Engineer: The target is the HPt (histidine-containing phosphotransfer) domain-containing protein from Pseudodesulfovibrio indicus.

Target sequence: MTDQFNPSAPGEGASGFDADAAREDMGLSDEEFALLAGRAREEIAARLEAVRQGFRESDLPGVALNSHTIKSVAASLGAEGVRRVAERLELCAREGDADRCSRHLPSMEGEAGWLLKVLGRL

Starting nanobody, numbered sequentially along the chain: EVQLVESGGGLVQPGGSLRLSCTASGMSNLLYLMGWYRQAPGNQRELAATIDDSGGTVYADSVKGRFTISRDKNTVYLQMNSLKPEDTAVYYCHLVPIGPSLFATTYWGQGTQVTVSS

A model of the two together, with the target as the first chain:
Amino acid sequence: MTDQFNPSAPGEGASGFDADAAREDMGLSDEEFALLAGRAREEIAARLEAVRQGFRESDLPGVALNSHTIKSVAASLGAEGVRRVAERLELCAREGDADRCSRHLPSMEGEAGWLLKVLGRL
Amino acid sequence: EVQLVESGGGLVQPGGSLRLSCTASGMSNLLYLMGWYRQAPGNQRELAATIDDSGGTVYADSVKGRFTISRDKNTVYLQMNSLKPEDTAVYYCHLVPIGPSLFATTYWGQGTQVTVSS
């Protein structure tokens, strides 16, 4: 049996999400965690769309609010990659420089998008 | 600080009913899941029922059709009908909030005894 971590697998490194670890840490059954994952997926997807809309409307307070929610959900799941990019976007939006803030959106899209796919398979 | 107040346990004859409640206080976070686990002497703690913030539910097979979980804001209820001696256990409220951490902190009540005699 190979015990090795596959070094070429999508590392997710500091951005990685370990669903089994999250479930065990919360003390949840598989079925309960599936409920939580579904709700988290819906929340993150909705808030990500609201972030996109906030940029389209130059509503940086809205970007900050929705990024804060994404940060909180990701933190609860231990999804550190998403938490970090959401925090950067939240803080940048509070500073009010829309052009600089929008440069963080691709990272948010990537990290959140990947997490949504993982949560959708649970 | 978060506090969970559980109530509604007691002694009941087989076929009887009890309603458990658990209210979370000192908490400003949203609650994704609220639920009940139970532990009989000498056994592992096991899920009885869980409800999410949109009304989705999970029930253990052993309680389906007899137990109904519901919630109102930060209070969760477990209506237990057609109780059997094997339902005798300490019932623990379990809450899963949204919060800033690497892994979510979850909260457990102190437990309430349910005893179904005979």

Analyst: All structures and binding effects discussed here are computed predictions, not measurements.

Engineer: What happens to binding when the binder's Leu33, in CDR1, is mutated to Phe?

Analyst: It likely drops sharply. Leu33 rests against the target's Leu28, Glu32, Leu35 and Leu36, a largely hydrophobic patch. With Phe, the prediction finds no reliable way to dock the binder. Phe is also hydrophobic, so the trouble may be fitting a larger, flat ring into that space.

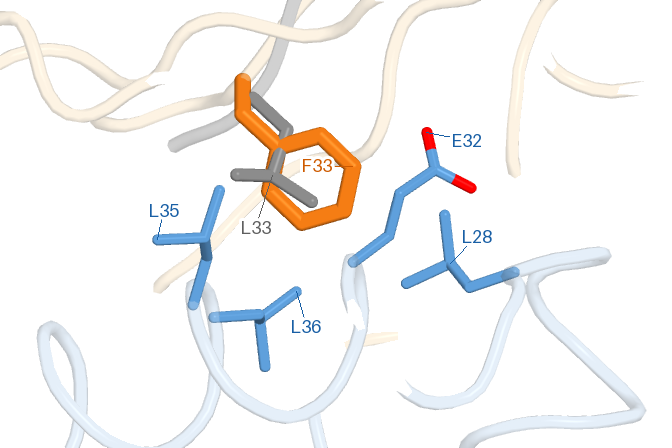
Leu33 to Phe, overlaid on the earlier pose near target Leu28, Glu32, Leu35 and Leu36, with the old side chain gray, the new one orange and target residues blue. These views use one predicted model apiece and draw its polar contacts as dashes; the description keeps to bonds found in a majority of the models.

Engineer: Does Gly99 to Thr, in CDR3, favour or disfavour binding?

Analyst: It is predicted to disfavour binding. Gly99 makes a backbone hydrogen bond to the target's Ser76, and Thr keeps it, though the binder's Asp53 stops packing against target Arg39. Thr allows fewer backbone angles than Gly and may strain the loop. The starting design stays.

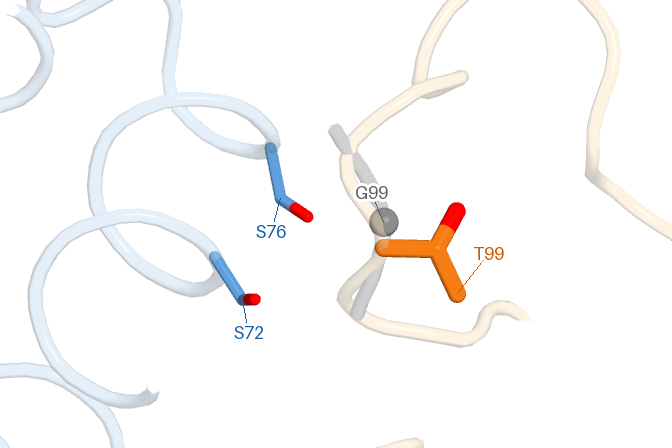
Gly99 to Thr, with target Ser72 and Ser76.

Engineer: Is Leu33 to Lys bad news for binding?

Analyst: Yes, the prediction is far worse. Leucine's fit against the hydrophobic patch gives way to no dependable complex. Lys could in principle pair with the target's Glu32, but it would also put a charge among leucines, which probably costs more.

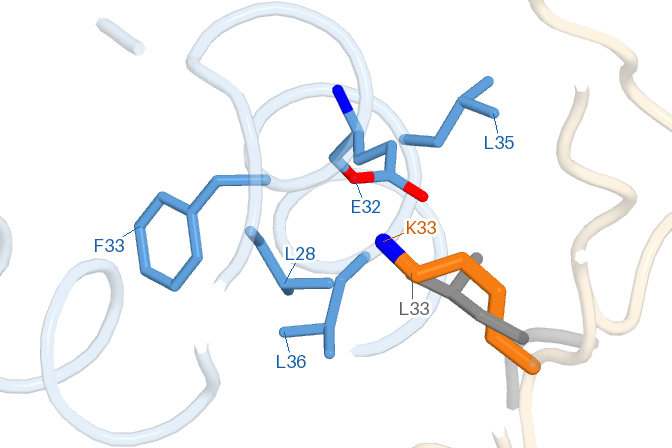
Leu33 to Lys, overlaid on the earlier pose near target Leu28, Glu32, Leu35 and Leu36.

Engineer: What happens with Val58 to Tyr, in CDR2?

Analyst: Binding likely goes up, and this candidate becomes the best design so far. Val58 touches the target's Glu31 and Leu35, while Tyr lies against Glu31 alone, perhaps covering it better with its broad ring.

The surrounding contacts shift too. The binder's His94 gains a hydrogen bond to target Glu32, and Thr50 loses its own. Binder Leu33 leaves target Leu28, and Tyr37 loses its hydrogen bond to the backbone of target Gly27. The benefit may lie partly in this rearrangement.

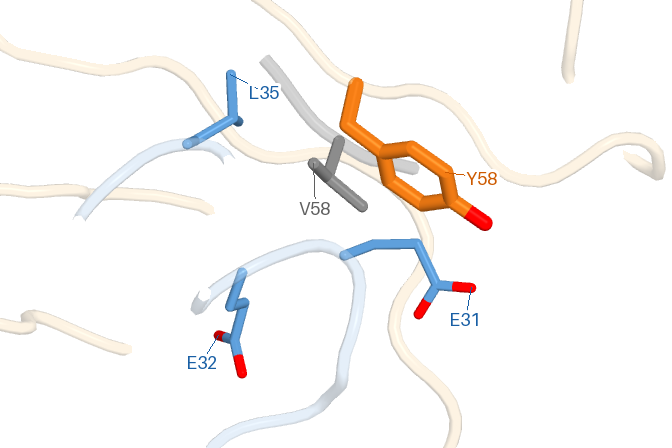
Val58 to Tyr, with target Glu31, Glu32 and Leu35.

Engineer: With Tyr58 carried forward, comment on whether Leu31 to Asn, in CDR1, favours binding.

Analyst: It strongly disfavours predicted binding. The binder's Leu31 leans on Glu43, on a target helix, and with Asn no convincing pose emerges. Even a charged residue like Glu has a nonpolar stem, and the shorter, polar Asn is probably a poor partner for it.

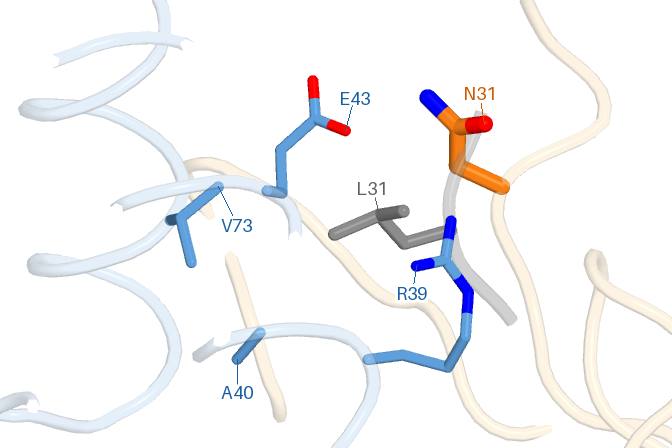
Leu31 to Asn, overlaid on the earlier pose near target Arg39, Ala40, Glu43 and Val73.

Engineer: Is Leu33 to Phe bad news now that Tyr58 is present?

Analyst: Yes, it is predicted to be far worse than the best design so far. Leu33 now sits against the target's Glu32, Leu35 and Leu36, and Phe again leaves the docking uncertain. The rearrangement apparently opens no room for a ring.

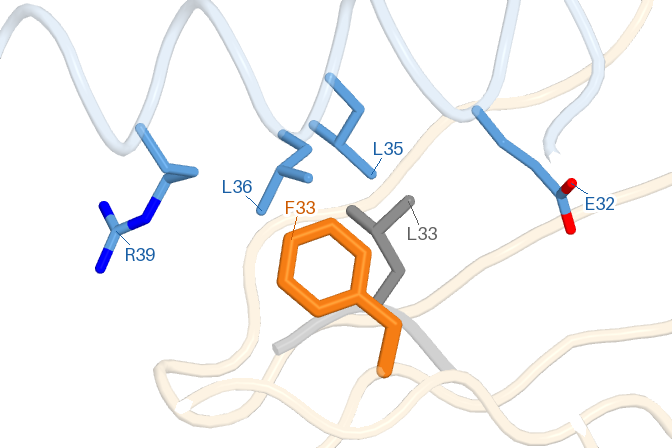
Leu33 to Phe, with target Glu32, Leu35, Leu36 and Arg39.

Engineer: What does Gly99 to Thr do in the Tyr58 design?

Analyst: Binding likely goes down. This time the backbone hydrogen bond to the target's Ser76 disappears, and Thr touches target Val73 instead. The binder's neighbouring Ile98 also comes away from Ser76. The added side chain seems to displace the loop, and the new contact does not compensate.

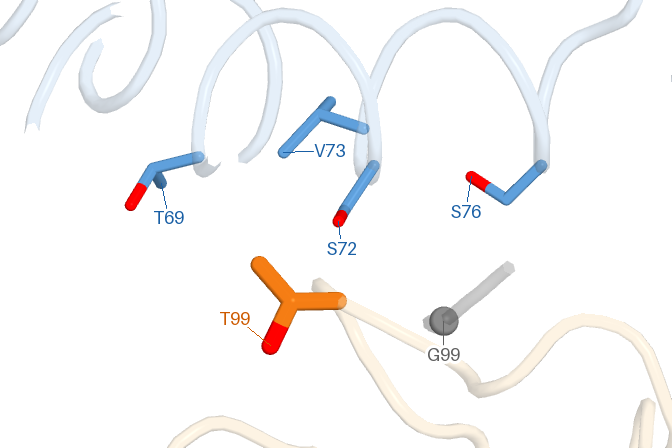
Gly99 to Thr, with target Thr69, Ser72, Val73 and Ser76.

Engineer: Does Leu31 to Arg favour or disfavour binding?

Analyst: It disfavours it heavily in the prediction. Leu31 contacts the target's Glu43, so a salt bridge looks plausible, yet the Arg candidate has no reliable pose. The target's Arg39 is nearby and could repel it. Taken with Asn, this suggests that the position needs a compact hydrophobic group.

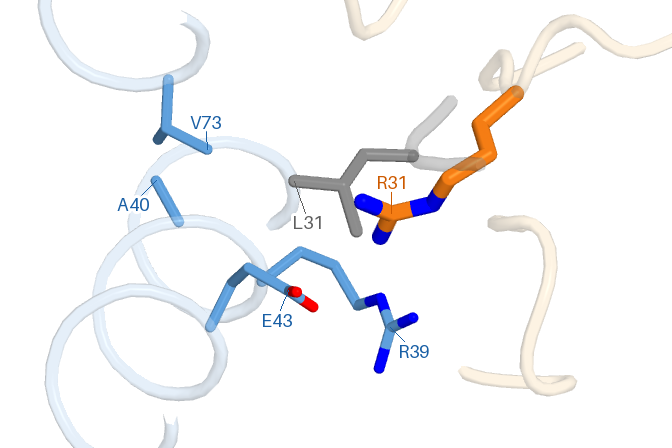
Leu31 to Arg, with target Arg39, Ala40, Glu43 and Val73.

Engineer: Is Leu33 to Met bad news?

Analyst: Yes, predicted binding is much poorer. Met is hydrophobic and close to Leu in size, but no trustworthy pose replaces leucine's packing on the target's Glu32, Leu35 and Leu36. With Phe and Lys also disfavoured, I infer that leucine's branched shape matters as well as its hydrophobicity.

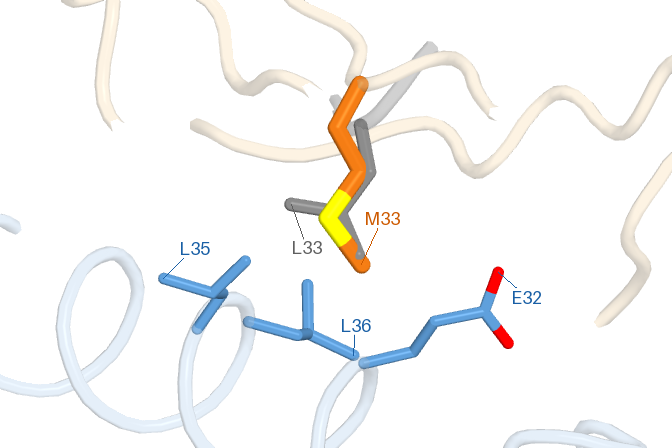
Leu33 to Met, with target Glu32, Leu35 and Leu36.

Engineer: What happens to binding with Tyr58 to Phe?

Analyst: It likely falls, so Tyr58 stays. Both rings lie against the target's Glu31, and the contacts do not explain the difference. The mutation removes only the hydroxyl, which may suit this acidic surface, although no hydrogen bond from it is predicted.

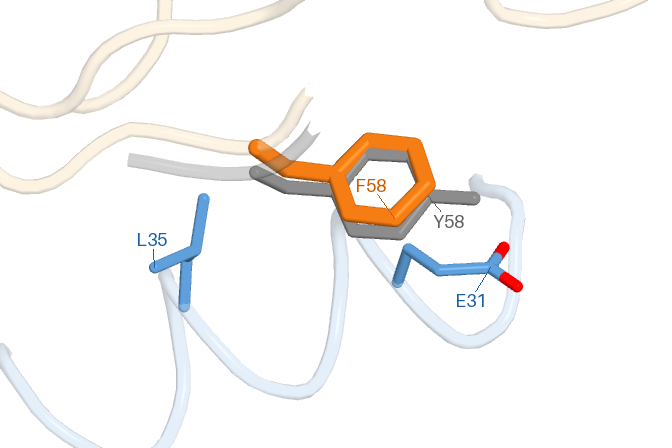
Tyr58 to Phe, with target Glu31 and Leu35.

Engineer: Comment on whether Thr106 to Tyr, in CDR3, favours binding.

Analyst: It is expected to disfavour binding severely. Thr106 only grazes the target's Met26 and Leu28, and with Tyr the binder finds no credible placement. A light contact need not mean spare room: the ring may crowd the target or disturb CDR3 itself.

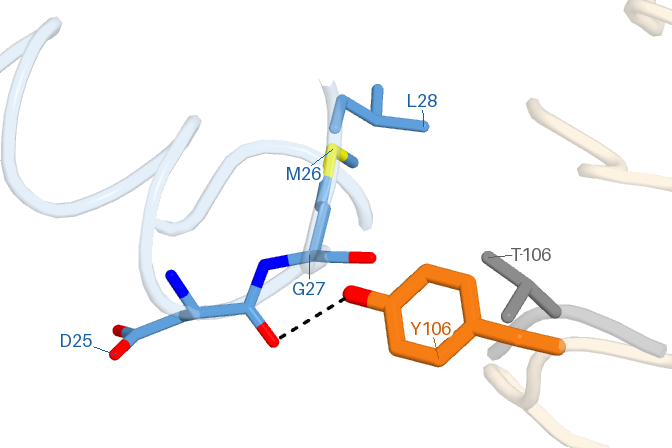
Thr106 to Tyr, with target Asp25, Met26, Gly27 and Leu28.

Engineer: Is Leu102 to Gly, also in CDR3, bad news?

Analyst: No, the prediction is good news, and this becomes the best design so far. Leu102 makes only glancing contact with the target's Ala75, Ser76 and Gly78. Gly instead forms a backbone hydrogen bond to Ser76. Removing a side chain that contributes little may let the main chain come closer.

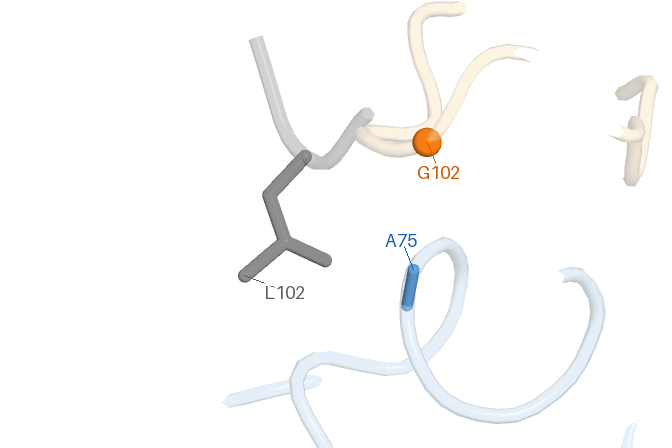
Leu102 to Gly near target Ala75, with the old binder overlaid on the new pose.

Engineer: Building on Tyr58 and Gly102, what happens with Leu31 to Ile?

Analyst: Binding likely rises, making this candidate the best design so far. Leu31 by now touches the target's Arg39, Glu43 and Val73, and Ile keeps the same partners. Meanwhile the binder's Asp53 gains packing against Arg39. Unlike Asn or Arg, Ile preserves a compact hydrophobic group, and branching closer to the backbone may improve the fit.

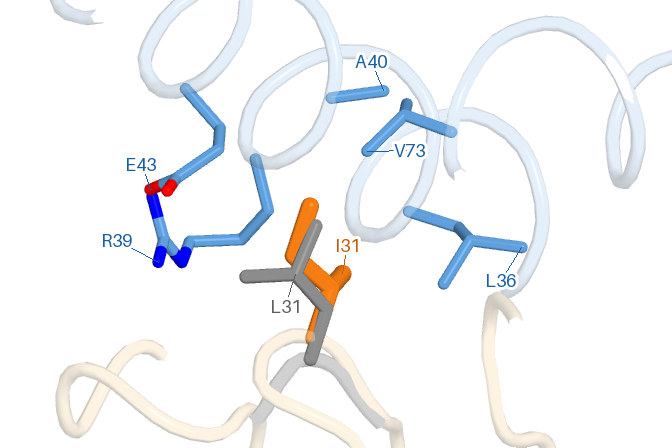
Leu31 to Ile, with target Leu36, Arg39, Ala40, Glu43 and Val73.

Engineer: With Ile31 kept, does Asp53 to Lys, in CDR2, favour or disfavour binding?

Analyst: It greatly disfavours modelled binding. Asp53 lies against the target's Arg39 and forms a salt bridge with it, whereas the Lys candidate cannot be docked with confidence. Reversing the charge probably turns that attraction into repulsion.

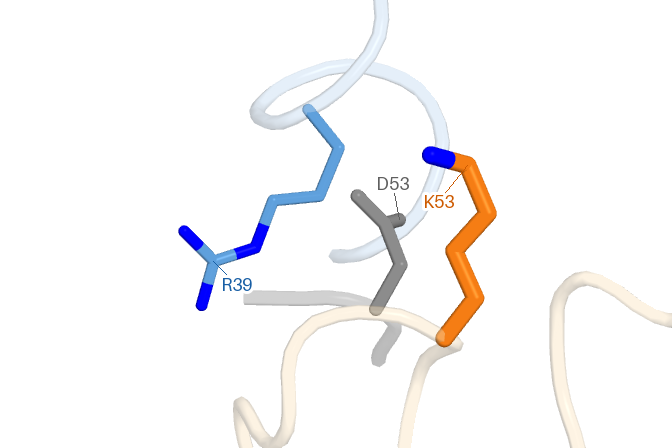
Asp53 to Lys, with target Arg39.

Engineer: Is Phe103 to Tyr, in CDR3, bad news?

Analyst: No, it is predicted to be neither good nor bad. Phe103 just brushes the target's Ala75 and Ser76, and Tyr brushes only Ser76. The added hydroxyl seems to find no useful partner, and the design keeps Phe103.

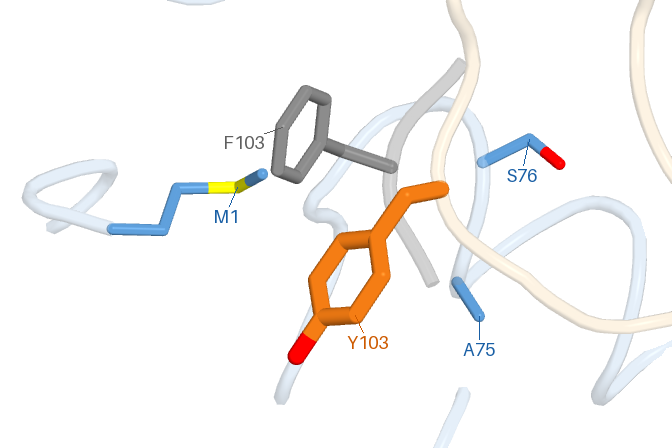
Phe103 to Tyr, with target Ala75 and Ser76.

Engineer: What happens to binding with Leu33 to Phe alongside Ile31, Tyr58 and Gly102?

Analyst: It likely falls steeply. Leu33 still nestles against the target's Glu32, Leu35 and Leu36, and Phe still yields no dependable complex. The same result in different backgrounds points to a local constraint on shape.

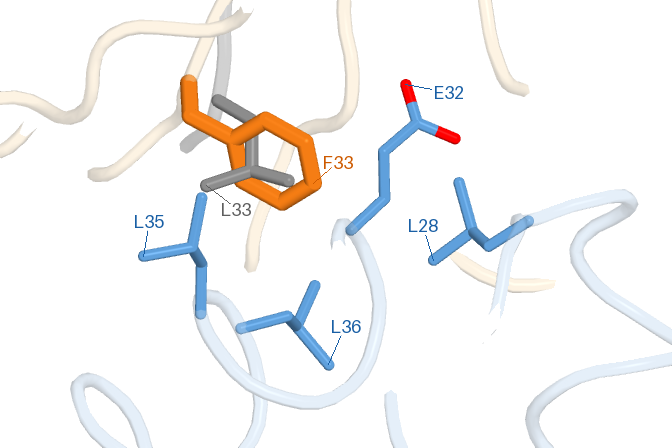
Leu33 to Phe, with target Leu28, Glu32, Leu35 and Leu36.

Engineer: Comment on whether Pro100 to Trp, in CDR3, favours binding.

Analyst: It favours predicted binding and gives the best design so far. Pro100 hardly reaches the target's Ser72 and Ser76. Trp packs against target His68 and makes a backbone hydrogen bond to Ser72, although the binder's Ile98 loses contact with target Val73. The large indole can cover more of this helix, and replacing proline frees the backbone and supplies an amide hydrogen. Either change could contribute.

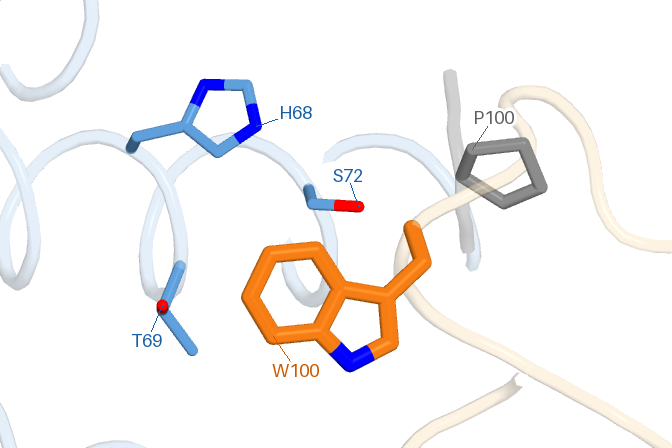
Pro100 to Trp, with target His68, Thr69 and Ser72.

Engineer: With Trp100 carried forward, is Val96 to Leu, in CDR3, bad news?

Analyst: Yes, the predicted loss is large. Val96 sits against Leu28 in a target loop, and with Leu there is no reliable pose. The side chain grows by just one carbon and branches further out, which suggests a tight space with a particular shape.

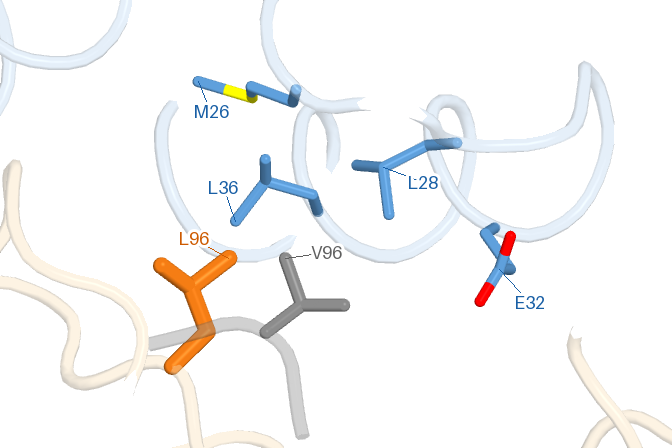
Val96 to Leu, with target Met26, Leu28, Glu32 and Leu36.

Engineer: What happens with Gly99 to Thr next to Trp100?

Analyst: Binding likely drops a long way. Glycine's backbone hydrogen bond to the target's Ser76 is lost, and Thr makes no lasting contact with the target. Elsewhere, binder Ile31 leaves target Val73, Leu33 leaves target Leu36, and Asp52 leaves target Arg39. Thr is disfavoured in every background, even where the hydrogen bond survives, so glycine's small size or flexibility probably helps seat the wider interface.

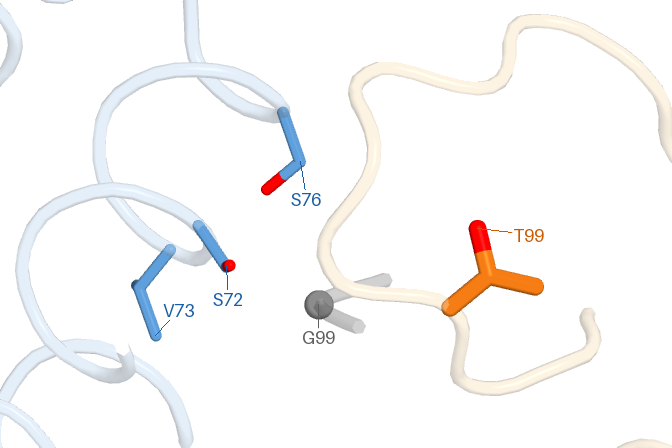
Gly99 to Thr, with target Ser72, Val73 and Ser76.

Engineer: Which design is best overall?

Analyst: The one combining Val58 to Tyr, Leu102 to Gly, Leu31 to Ile and Pro100 to Trp. It is predicted to bind far better than the starting nanobody, and its interface is modelled with confidence.

Final sequence: EVQLVESGGGLVQPGGSLRLSCTASGMSNLIYLMGWYRQAPGNQRELAATIDDSGGTYYADSVKGRFTISRDKNTVYLQMNSLKPEDTAVYYCHLVPIGWSGFATTYWGQGTQVTVSS

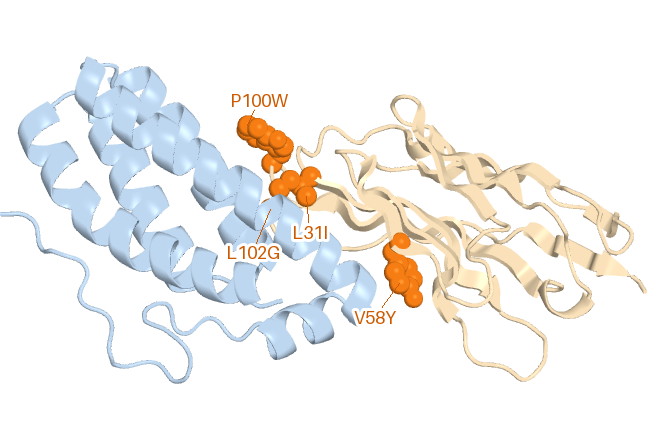
The whole final complex, with the target pale blue, the binder pale orange and side chains that differ from the start as orange spheres.

Engineer: What does this target want from a binder?

Analyst: The predictions favour closely fitted aliphatic side chains on its hydrophobic surfaces. That means binder Leu33 against target Leu35 and Leu36, Val96 against target Leu28, and Ile31 against target Arg39, Glu43 and Val73.

They also favour matching its charged residues. The binder's acidic Asp53 pairs with target Arg39, and Tyr58, hydroxyl included, lies on target Glu31. Binder Tyr37 and His94 hydrogen-bond to target Glu32, though no candidate tests them directly.

Along the target helix bearing His68, Ser72 and Ser76, they favour a CDR3 with Gly99, Trp100 and Gly102. Trp100 covers His68, and the backbone at 99 and 100 bonds to the serines. The hydrogen bond first seen from Gly102 is not evident in the final model, so its lasting value may be flexibility or reduced bulk. Position 103 accepts Phe or Tyr.

On these predictions, avoid Phe, Lys or Met at binder position 33, polar or charged residues at 31, a positive charge at 53, and added bulk at 96, 99 or 106.